# A minibinder against the helix and strand edge of DprA

The binder covers a patch of the Campylobacterales DNA-processing protein DprA where a helix lies beside an open strand edge. The patch is hydrophobic in the middle, with two arginines at one end.

Target sequence: MIDKIDFHIKELDSMKKYPKELFYIGNKNILQKRKVSIVGSRKPNLYSQKMTHLLSQGLAQRDIVVVSGAAIGVDSIAHKAAKAQNTIAVVANGLDIKYPAINKRLIEEIETKGLMLSSYKEGEKARNYSFVQF

Starting 90-residue minibinder: MTLKEAAEKYKEEPGAFEVTVEDKEELIEDAELIPEFKVGGYQVAAYVDEDGNYLIFIAGEDSLTLVPDSDMESAVEKLLDYIEEKLENQ

Co-folded model of the target and the binder:
């Protein structure tokens, strides 16, 4: 069920424009934990894949929530290495849209155990991806 | 300075530390292995020397943070310690 965040998120103050509405599916309580974003290539080389995995796994082990965008490549590795309960996915589409299709299962795990966030209303897709960085 | 020069100069450092680099783009340009990702706003670049050792470097907005280590897992631990320390100082 898609719902709205009704409290201020301090980490978003560093954005050029704080979103007017922020929608979520999942466990909004992990927003109270320390958070670090991992973003990168959709086609990472072997070195980047290993580094992403180790960094994300290490952050999660330290009880730091890993934030990424649910894209293929670095994003997917980061989400999987953190485990669903320790990650937030921020997407540039309405939360009714499970994109990309290859990540549908990953997205569903994050919805169930972690947190999905979007500033986009149902049905919306952004032409230019805009990532929220913590 | 170049990442190779920085790696040689600082290879004995036990952890992450900051140096000021006037041209971050030149520093990243010289890296032999450049991961295409950022962690907590830090662009991560890496260098692999002629012996196959990994030296991992991070650049900040106004400065360069170096994590000189020949072992990826050790360098990651130093980077994680640095990130956690920065989070505590927010």
């Amino acid at each position: 069920m898609i719902d709205k965040i009704d409290f201020h998120i301090k980490e978003l103050d560093s954005m050029k424009k704080y979103p007017k509405e922020l929608f979520y599916i999942g466990n909004k309580n992990i927003l109270q934990k320390r958070k670090v974003s991992i973003v990168g290539s959709r086609k990472p080389n072997l070195y980047s894949q290993k580094m992403t995995h180790l960094l994300s796994q290490g952050l999660a082990q330290r009880d730091i929530v890993v934030v990424s965008g649910a894209a293929i490549g670095v994003d997917s590795i980061a989400h999987k290495a953190a485990k669903a309960q320790n990650t937030i996915a921020v997407v540039a589409n309405g939360l009714d849209i499970k994109y990309p299709a290859i990540n549908k299962r990953l997205i569903e795990e994050i919805e169930t155990k972690g947190l999905m966030l979007s500033s986009y209303k149902e049905g919306e897709k952004a032409r230019n991806y805009s990532f929220v960085q913590f | 300075m170049t990442l190779k020069e920085a790696a040689e100069k600082y290879k004995e450092e036990p952890g992450a530390f900051e140096v000021t680099v006037e041209d971050k783009e030149e520093l990243i340009e010289d890296a032999e292995l450049i991961p295409e990702f950022k962690v907590g706003g830090y662009q991560v670049a890496a260098y692999v020397d002629e012996d196959g050792n990994y030296l991992i470097f991070i650049a900040g907005e106004d400065s360069l943070t170096l994590v000189p280590d020949s072992d990826m897992e050790s360098a990651v631990e130093k980077l994680l310690d640095y990130i956690e320390e920065k989070l505590e100082n927010q």

Initially, the binder's first strand and following loop pair with the backbone of target Ser37, Val39 and Ser41. Its third helix lies across target Met51, Leu54 and Leu55 and reaches Arg34 and Arg62. All structures and binding outcomes here are computed, and none has been tested experimentally. Each candidate is made from the reference, the best design so far, and compared with it. Residues belong to the binder unless marked as the target's.

## The third helix and the paired strand

The first candidate is Lys38Ile+Leu80Gln+Glu84Tyr. Lys38 pairs with target Val39, Leu80 rests on target Leu55, Gly58, Leu59 and Arg62, and Glu84 forms salt bridges with both target arginines. The candidate is predicted to bind worse. Ile38 keeps the pairing, but Gln80 covers less of the helix and Tyr84 forms no salt bridge. Reduced packing and lost charge may both contribute.

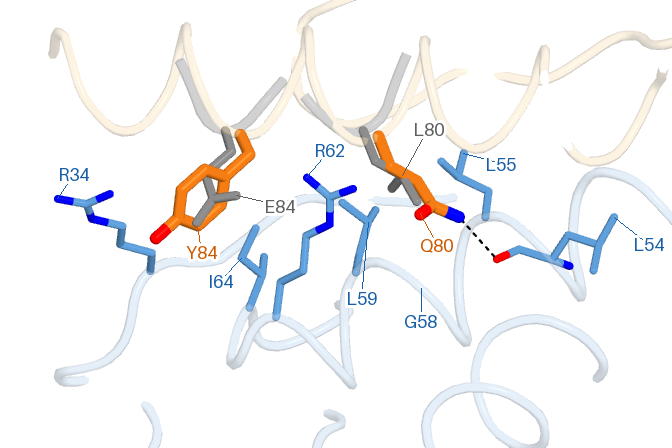
Leu80Gln+Glu84Tyr near target Arg34, Leu55 and Arg62, with old side chains gray, new ones orange and target residues blue. Each close-up shows one of several predicted models, with close polar atoms joined by dashes; a bond that most other predictions lack is treated as absent in the text.

In Ile34Lys+Glu36Pro+Leu87Phe, the original Ile34 grazes target Asn45 and Ser48, Glu36 pairs with target Ser41, and Leu87 sits against target Arg34, Val36 and Ile64. This combination underperforms in silico. Phe87 keeps the leucine's partners, while Lys34 finds none. Proline has no amide hydrogen, and the lost backbone bond at position 36 is a plausible cause.

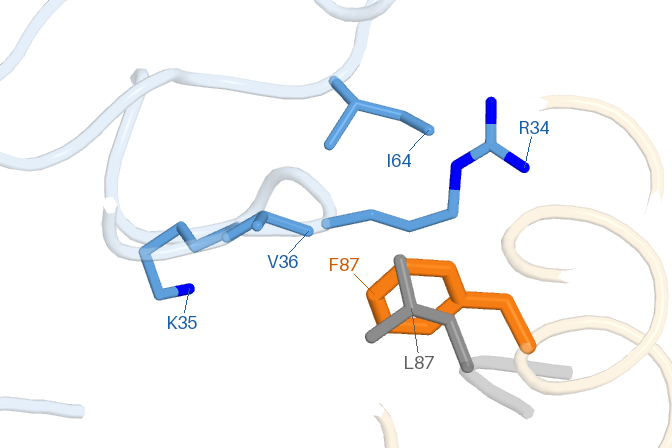
Leu87Phe beside target Arg34, Val36 and Ile64.

Leu79Glu+Leu80Lys+Asp81Thr replaces two leucines that touch target Leu55 and an aspartate that bridges to target Arg62. It is predicted to be severely damaging. The model cannot place this binder reliably, so its contacts are unknown, though charged side chains probably suit this hydrophobic surface poorly.

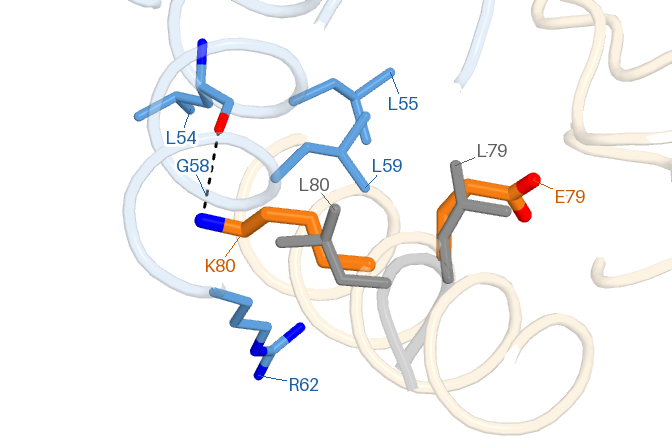
Leu79Glu+Leu80Lys with target Leu54, Leu55, Leu59 and Arg62.

Phe37Glu+Lys38Pro+Leu79Ala removes a ring lying against target Ser48, Met51, Leu55 and Val74, the lysine paired with target Val39, and a leucine on target Leu55. The substitutions are predicted to be tolerated, with about the same result, and the reference stays. The binder shifts: Pro38 meets target Phe134, Tyr42 pairs with target Ser37, and Val44 reaches target Val36. These contacts may offset those given up.

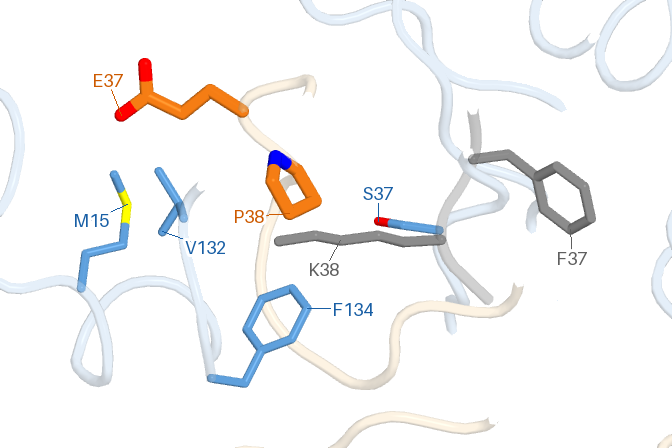
Phe37Glu+Lys38Pro near target Met15 and Phe134, with the old binder overlaid on the new pose.

Glu36Asn+Phe37Leu+Tyr54Leu alters the same ring, the glutamate paired with target Ser41, and a tyrosine that only brushes target Tyr47. By the score, it is inferior. Asn36 loses the pairing, Leu37 reaches only target Ile38, and Leu54 has no lasting contact. Here the losses seem to go largely uncompensated.

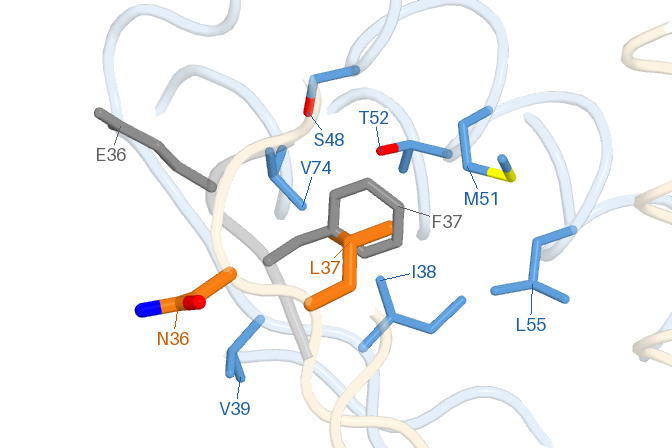
Glu36Asn+Phe37Leu among target Ile38, Val39, Met51 and Leu55.

## The arginine end and the third strand

Next comes Pro35Ala+Asp81Asn+Glu88Asp. Pro35 touches target Ser48, Asp81 bridges to target Arg62, and Glu88 just reaches target Arg34. The candidate outperforms the reference in silico and replaces it. Asn81 hydrogen-bonds to target Arg62, Asp88 gains a salt bridge with target Arg34, and Ala35 makes no steady contact. The binder also moves, so that Asp51 and Gly52 bond to target Ser41, and Asn53 to target Asn45. The new bridge or the new seating may help, but no single substitution can be credited.

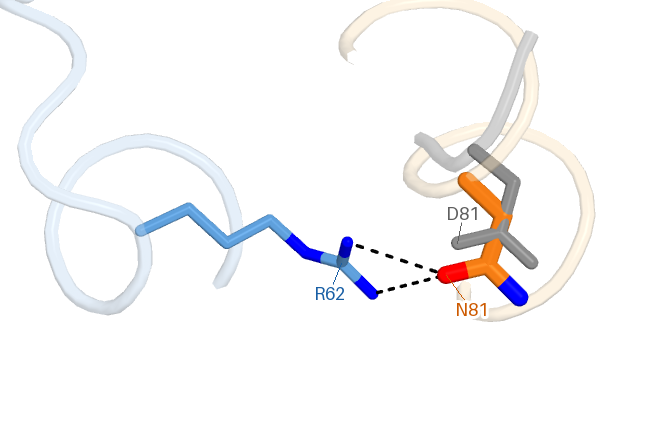
Asp81Asn beside target Arg62.

Tyr54Phe removes a single hydroxyl. In the new reference, Tyr54 nestles among target Ile38, Val39, Met51, Leu55 and Val74 and hydrogen-bonds to the backbone of target Val39. The model finds this candidate less likely to bind. Phe54 merely skims target Tyr47, and the bonds from positions 51 to 53 give way to contacts from Ile34 and Ala35. The hydroxyl probably helps anchor the ring.

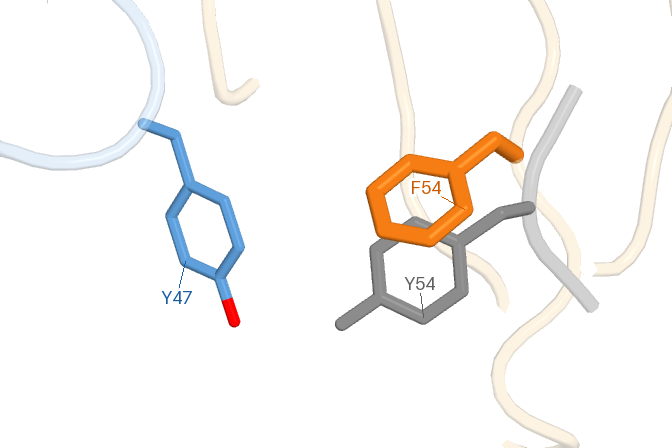
Tyr54Phe near target Tyr47, with the old binder overlaid on the new pose.

Glu36Leu+Tyr54Phe+Lys86Glu changes that tyrosine together with two residues that have no steady target contact in the reference. Predicted binding is far worse. Phe54 stays against target Ile38 and Met51 without the bond to target Val39, while Leu55 and Ile56 let go of target Tyr47. The larger penalty suggests an indirect cost from the added substitutions, which still make no contact.

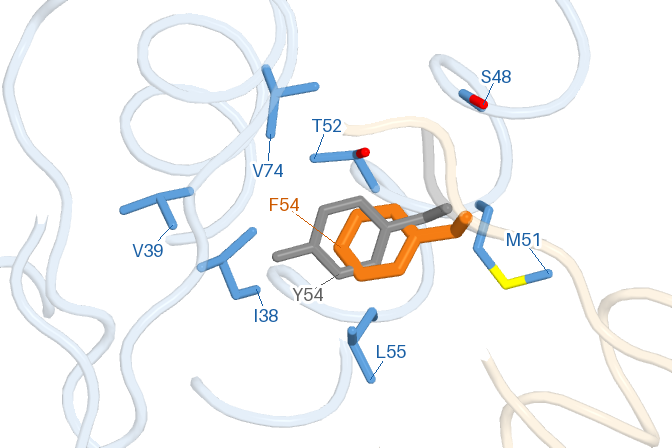
Tyr54Phe among target Ile38, Val39, Ser48 and Met51.

## Along the target helix

Leu80Pro changes only the leucine spanning target Leu55, Gly58, Leu59 and Arg62. It is predicted to be damaging. Proline touches the same residues, but the binder shifts, trading the bonds from positions 51 to 53 for first-strand contacts. Strain from a proline within the third helix is a likely cost.

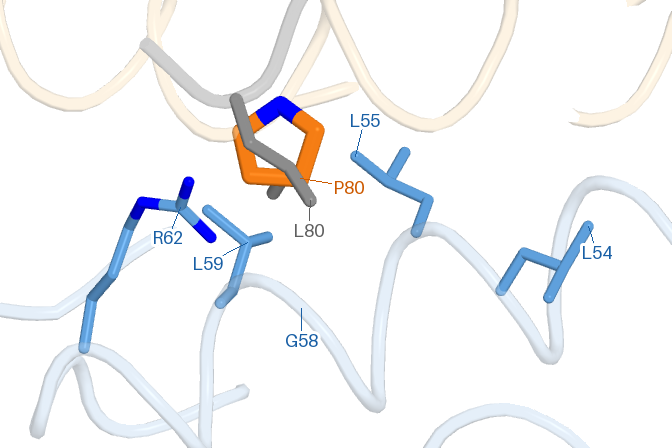
Leu80Pro against target Leu55, Gly58, Leu59 and Arg62.

Glu73Asp shortens a side chain that leans on target Leu54. The result is far inferior by the score. Asp73 keeps that contact, although Tyr54 parts from target Leu55. The contacts do not explain so large an effect; aspartate's lower helix propensity may play a part.

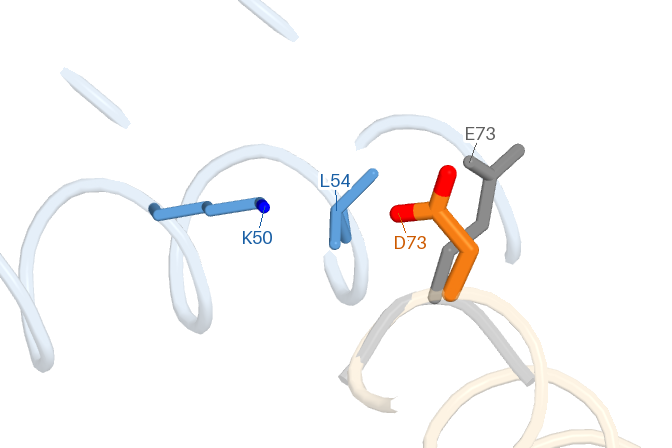
Glu73Asp beside target Lys50 and Leu54.

With Glu29Phe+Leu55Ala+Glu77Gln, the outgoing Glu29 has no steady partner, binder Leu55 touches target Tyr47, and Glu77 bridges to target Arg62. The candidate underperforms in silico. Phe29 finds no partner, Ala55 hardly reaches the target, and Gln77 holds the arginine by a hydrogen bond alone. Tyr54 again loses target Leu55. Thinner packing and the missing charge could each matter.

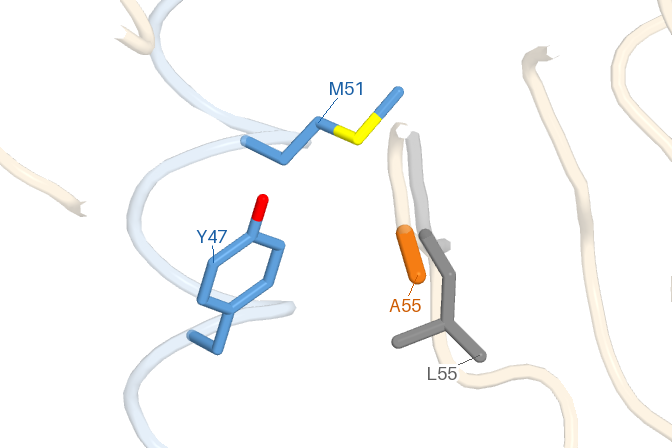
Binder Leu55Ala near target Tyr47 and Met51.

## The binder's sheet and loop, and the helix ends

Asn53Thr+Tyr54Leu+Glu84Tyr replaces the asparagine bonded to target Asn45, the tyrosine bonded to target Val39, and the glutamate bridging both target arginines. By the model, binding is much less likely. No dependable placement emerges, perhaps because polar anchors in separate parts of the interface disappear together.

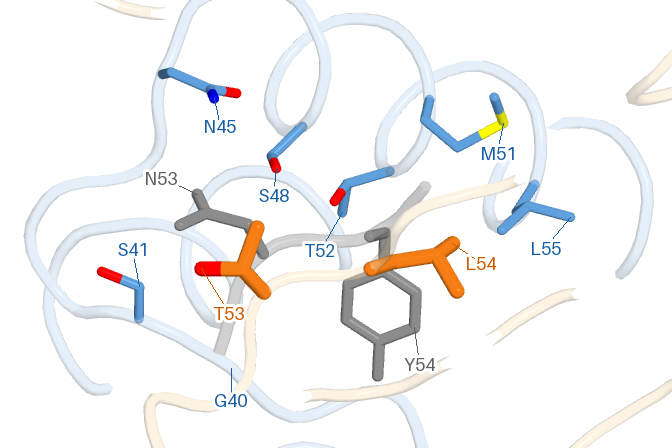
Asn53Thr+Tyr54Leu with target Ser41, Asn45, Ser48 and Met51.

Leu66Val trims a fourth-strand residue resting on target Tyr47. This candidate is predicted to bind worse. Val66 makes no steady contact, and the binder shifts toward Ile34 and Ala35, releasing the bonds from positions 51 to 53. Valine may be too short to reach the ring.

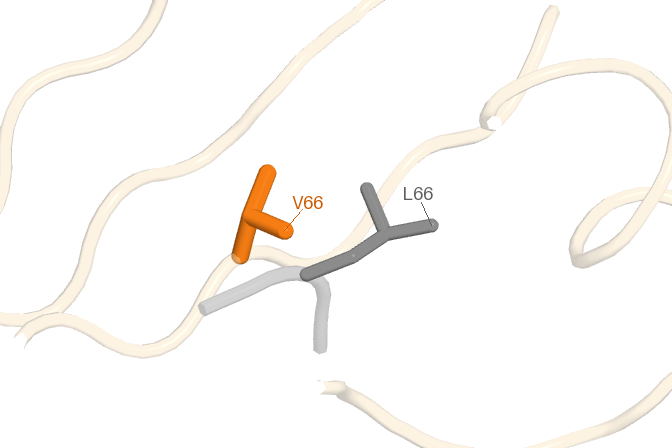
Leu66Val, with the old binder overlaid on the new pose and no target residue near enough to draw.

In Ala46Leu+Asp51Ser+Leu87Ile, Ala46 starts in faint contact with target Met51, Asp51 bonds through its backbone to target Ser41, and Leu87 covers target Arg34, Val36 and Ile64. The set is inferior by the score. Leu46 settles on the methionine and Ile87 keeps the leucine's partners, but the binder moves and positions 51 to 53 lose their bonds. That loss may outweigh the added packing.

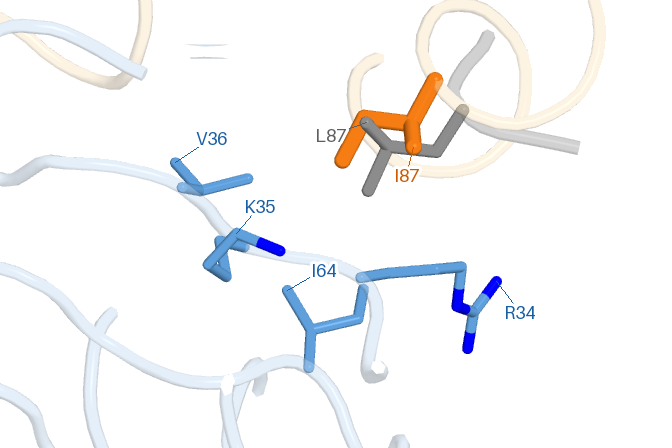
Leu87Ile beside target Arg34, Val36 and Ile64.

Asn53Val+Met72Gln+Asn81Asp changes the asparagines bonded to target Asn45 and Arg62, plus a methionine lying across target Tyr47, Lys50, Met51 and Leu54. It underperforms badly in silico. Asp81 restores a salt bridge, but Gln72 retains only target Lys50, Val53 disengages, and the neighboring bonds to target Ser41 vanish. The bridge apparently cannot make up for the lost packing and hydrogen bonds.

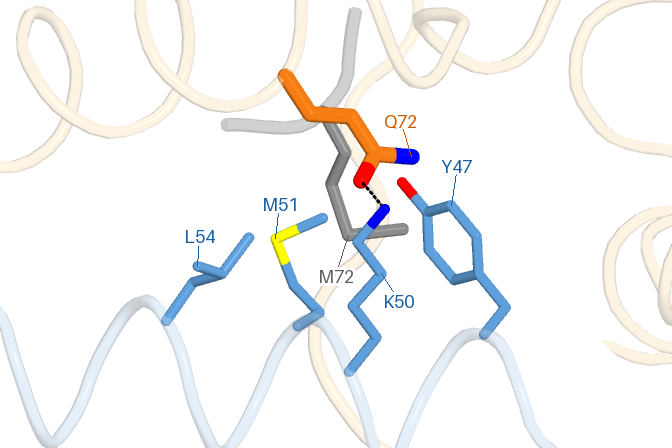
Met72Gln among target Tyr47, Lys50, Met51 and Leu54.

Asp51Leu+Gly52Asn+Leu55Tyr replaces both residues bonded to target Ser41 and the leucine on target Tyr47. The predicted damage is large. Tyr55 adds a hydrogen bond to target Asn45 and Asn52 touches target Gly40, but the serine bonds are lost and Tyr54 withdraws from target Ile38, Leu55 and Val74 as the binder shifts. This turn may depend on glycine's backbone freedom.

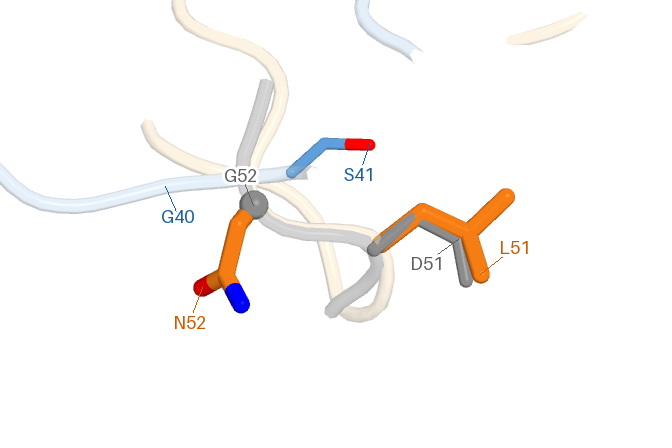
Asp51Leu+Gly52Asn beside target Gly40 and Ser41.

Pro68Ala alters a fourth-strand residue with no steady target contact. It is superior by the score and becomes the reference. Ala68 also stays off the target, but the binder shifts: Ile34 engages target Asn45 and Tyr47, Ala35 meets target Ser48, and positions 51 to 53 release their bonds. The same exchange occurs in inferior candidates, so it does not explain the gain. Removing proline may relax the strand.

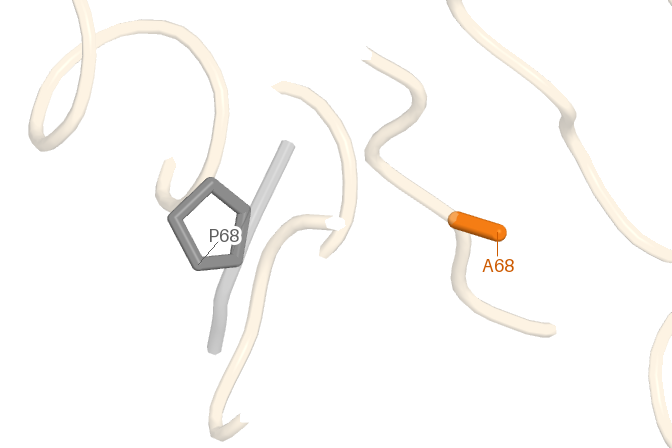
Pro68Ala, with the old binder overlaid on the new pose and no target residue near enough to draw.

## The whole interface

The best design carries Pro35Ala+Pro68Ala+Asp81Asn+Glu88Asp and is predicted to bind far better than the start, with a confidently modelled interface.

Final sequence: MTLKEAAEKYKEEPGAFEVTVEDKEELIEDAELIAEFKVGGYQVAAYVDEDGNYLIFIAGEDSLTLVADSDMESAVEKLLNYIEEKLDNQ

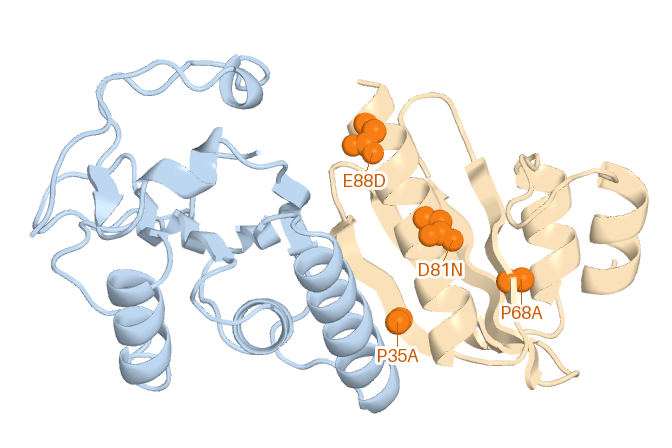
The final complex, with the target pale blue, the binder pale orange and side chains that differ from the start as orange spheres.

The predictions favor hydrophobic cover for the target helix, supplied by Phe37, Ile56, Met72, Val76, Leu79 and Leu80, with Ile83 and Leu87 extending it to target Val36. At the arginine end they favor acids, as in Glu77, Glu84 and Asp88, although a neutral hydrogen-bonding residue serves at position 81. Glutamate is strongly preferred to aspartate at 73, and alanine is preferred to proline at 68.

The target's strand edge takes backbone partners, here Lys38 and Gly40. Where the third strand engages the target, the predictions favor keeping Tyr54 with its hydroxyl, Leu66 and, less certainly, the turn at positions 51 to 53. They argue against proline at 80 and, on the evidence of combined substitutions only, against polar residues at 72 and 80, a charge at 79, and the loss of the acid at 84.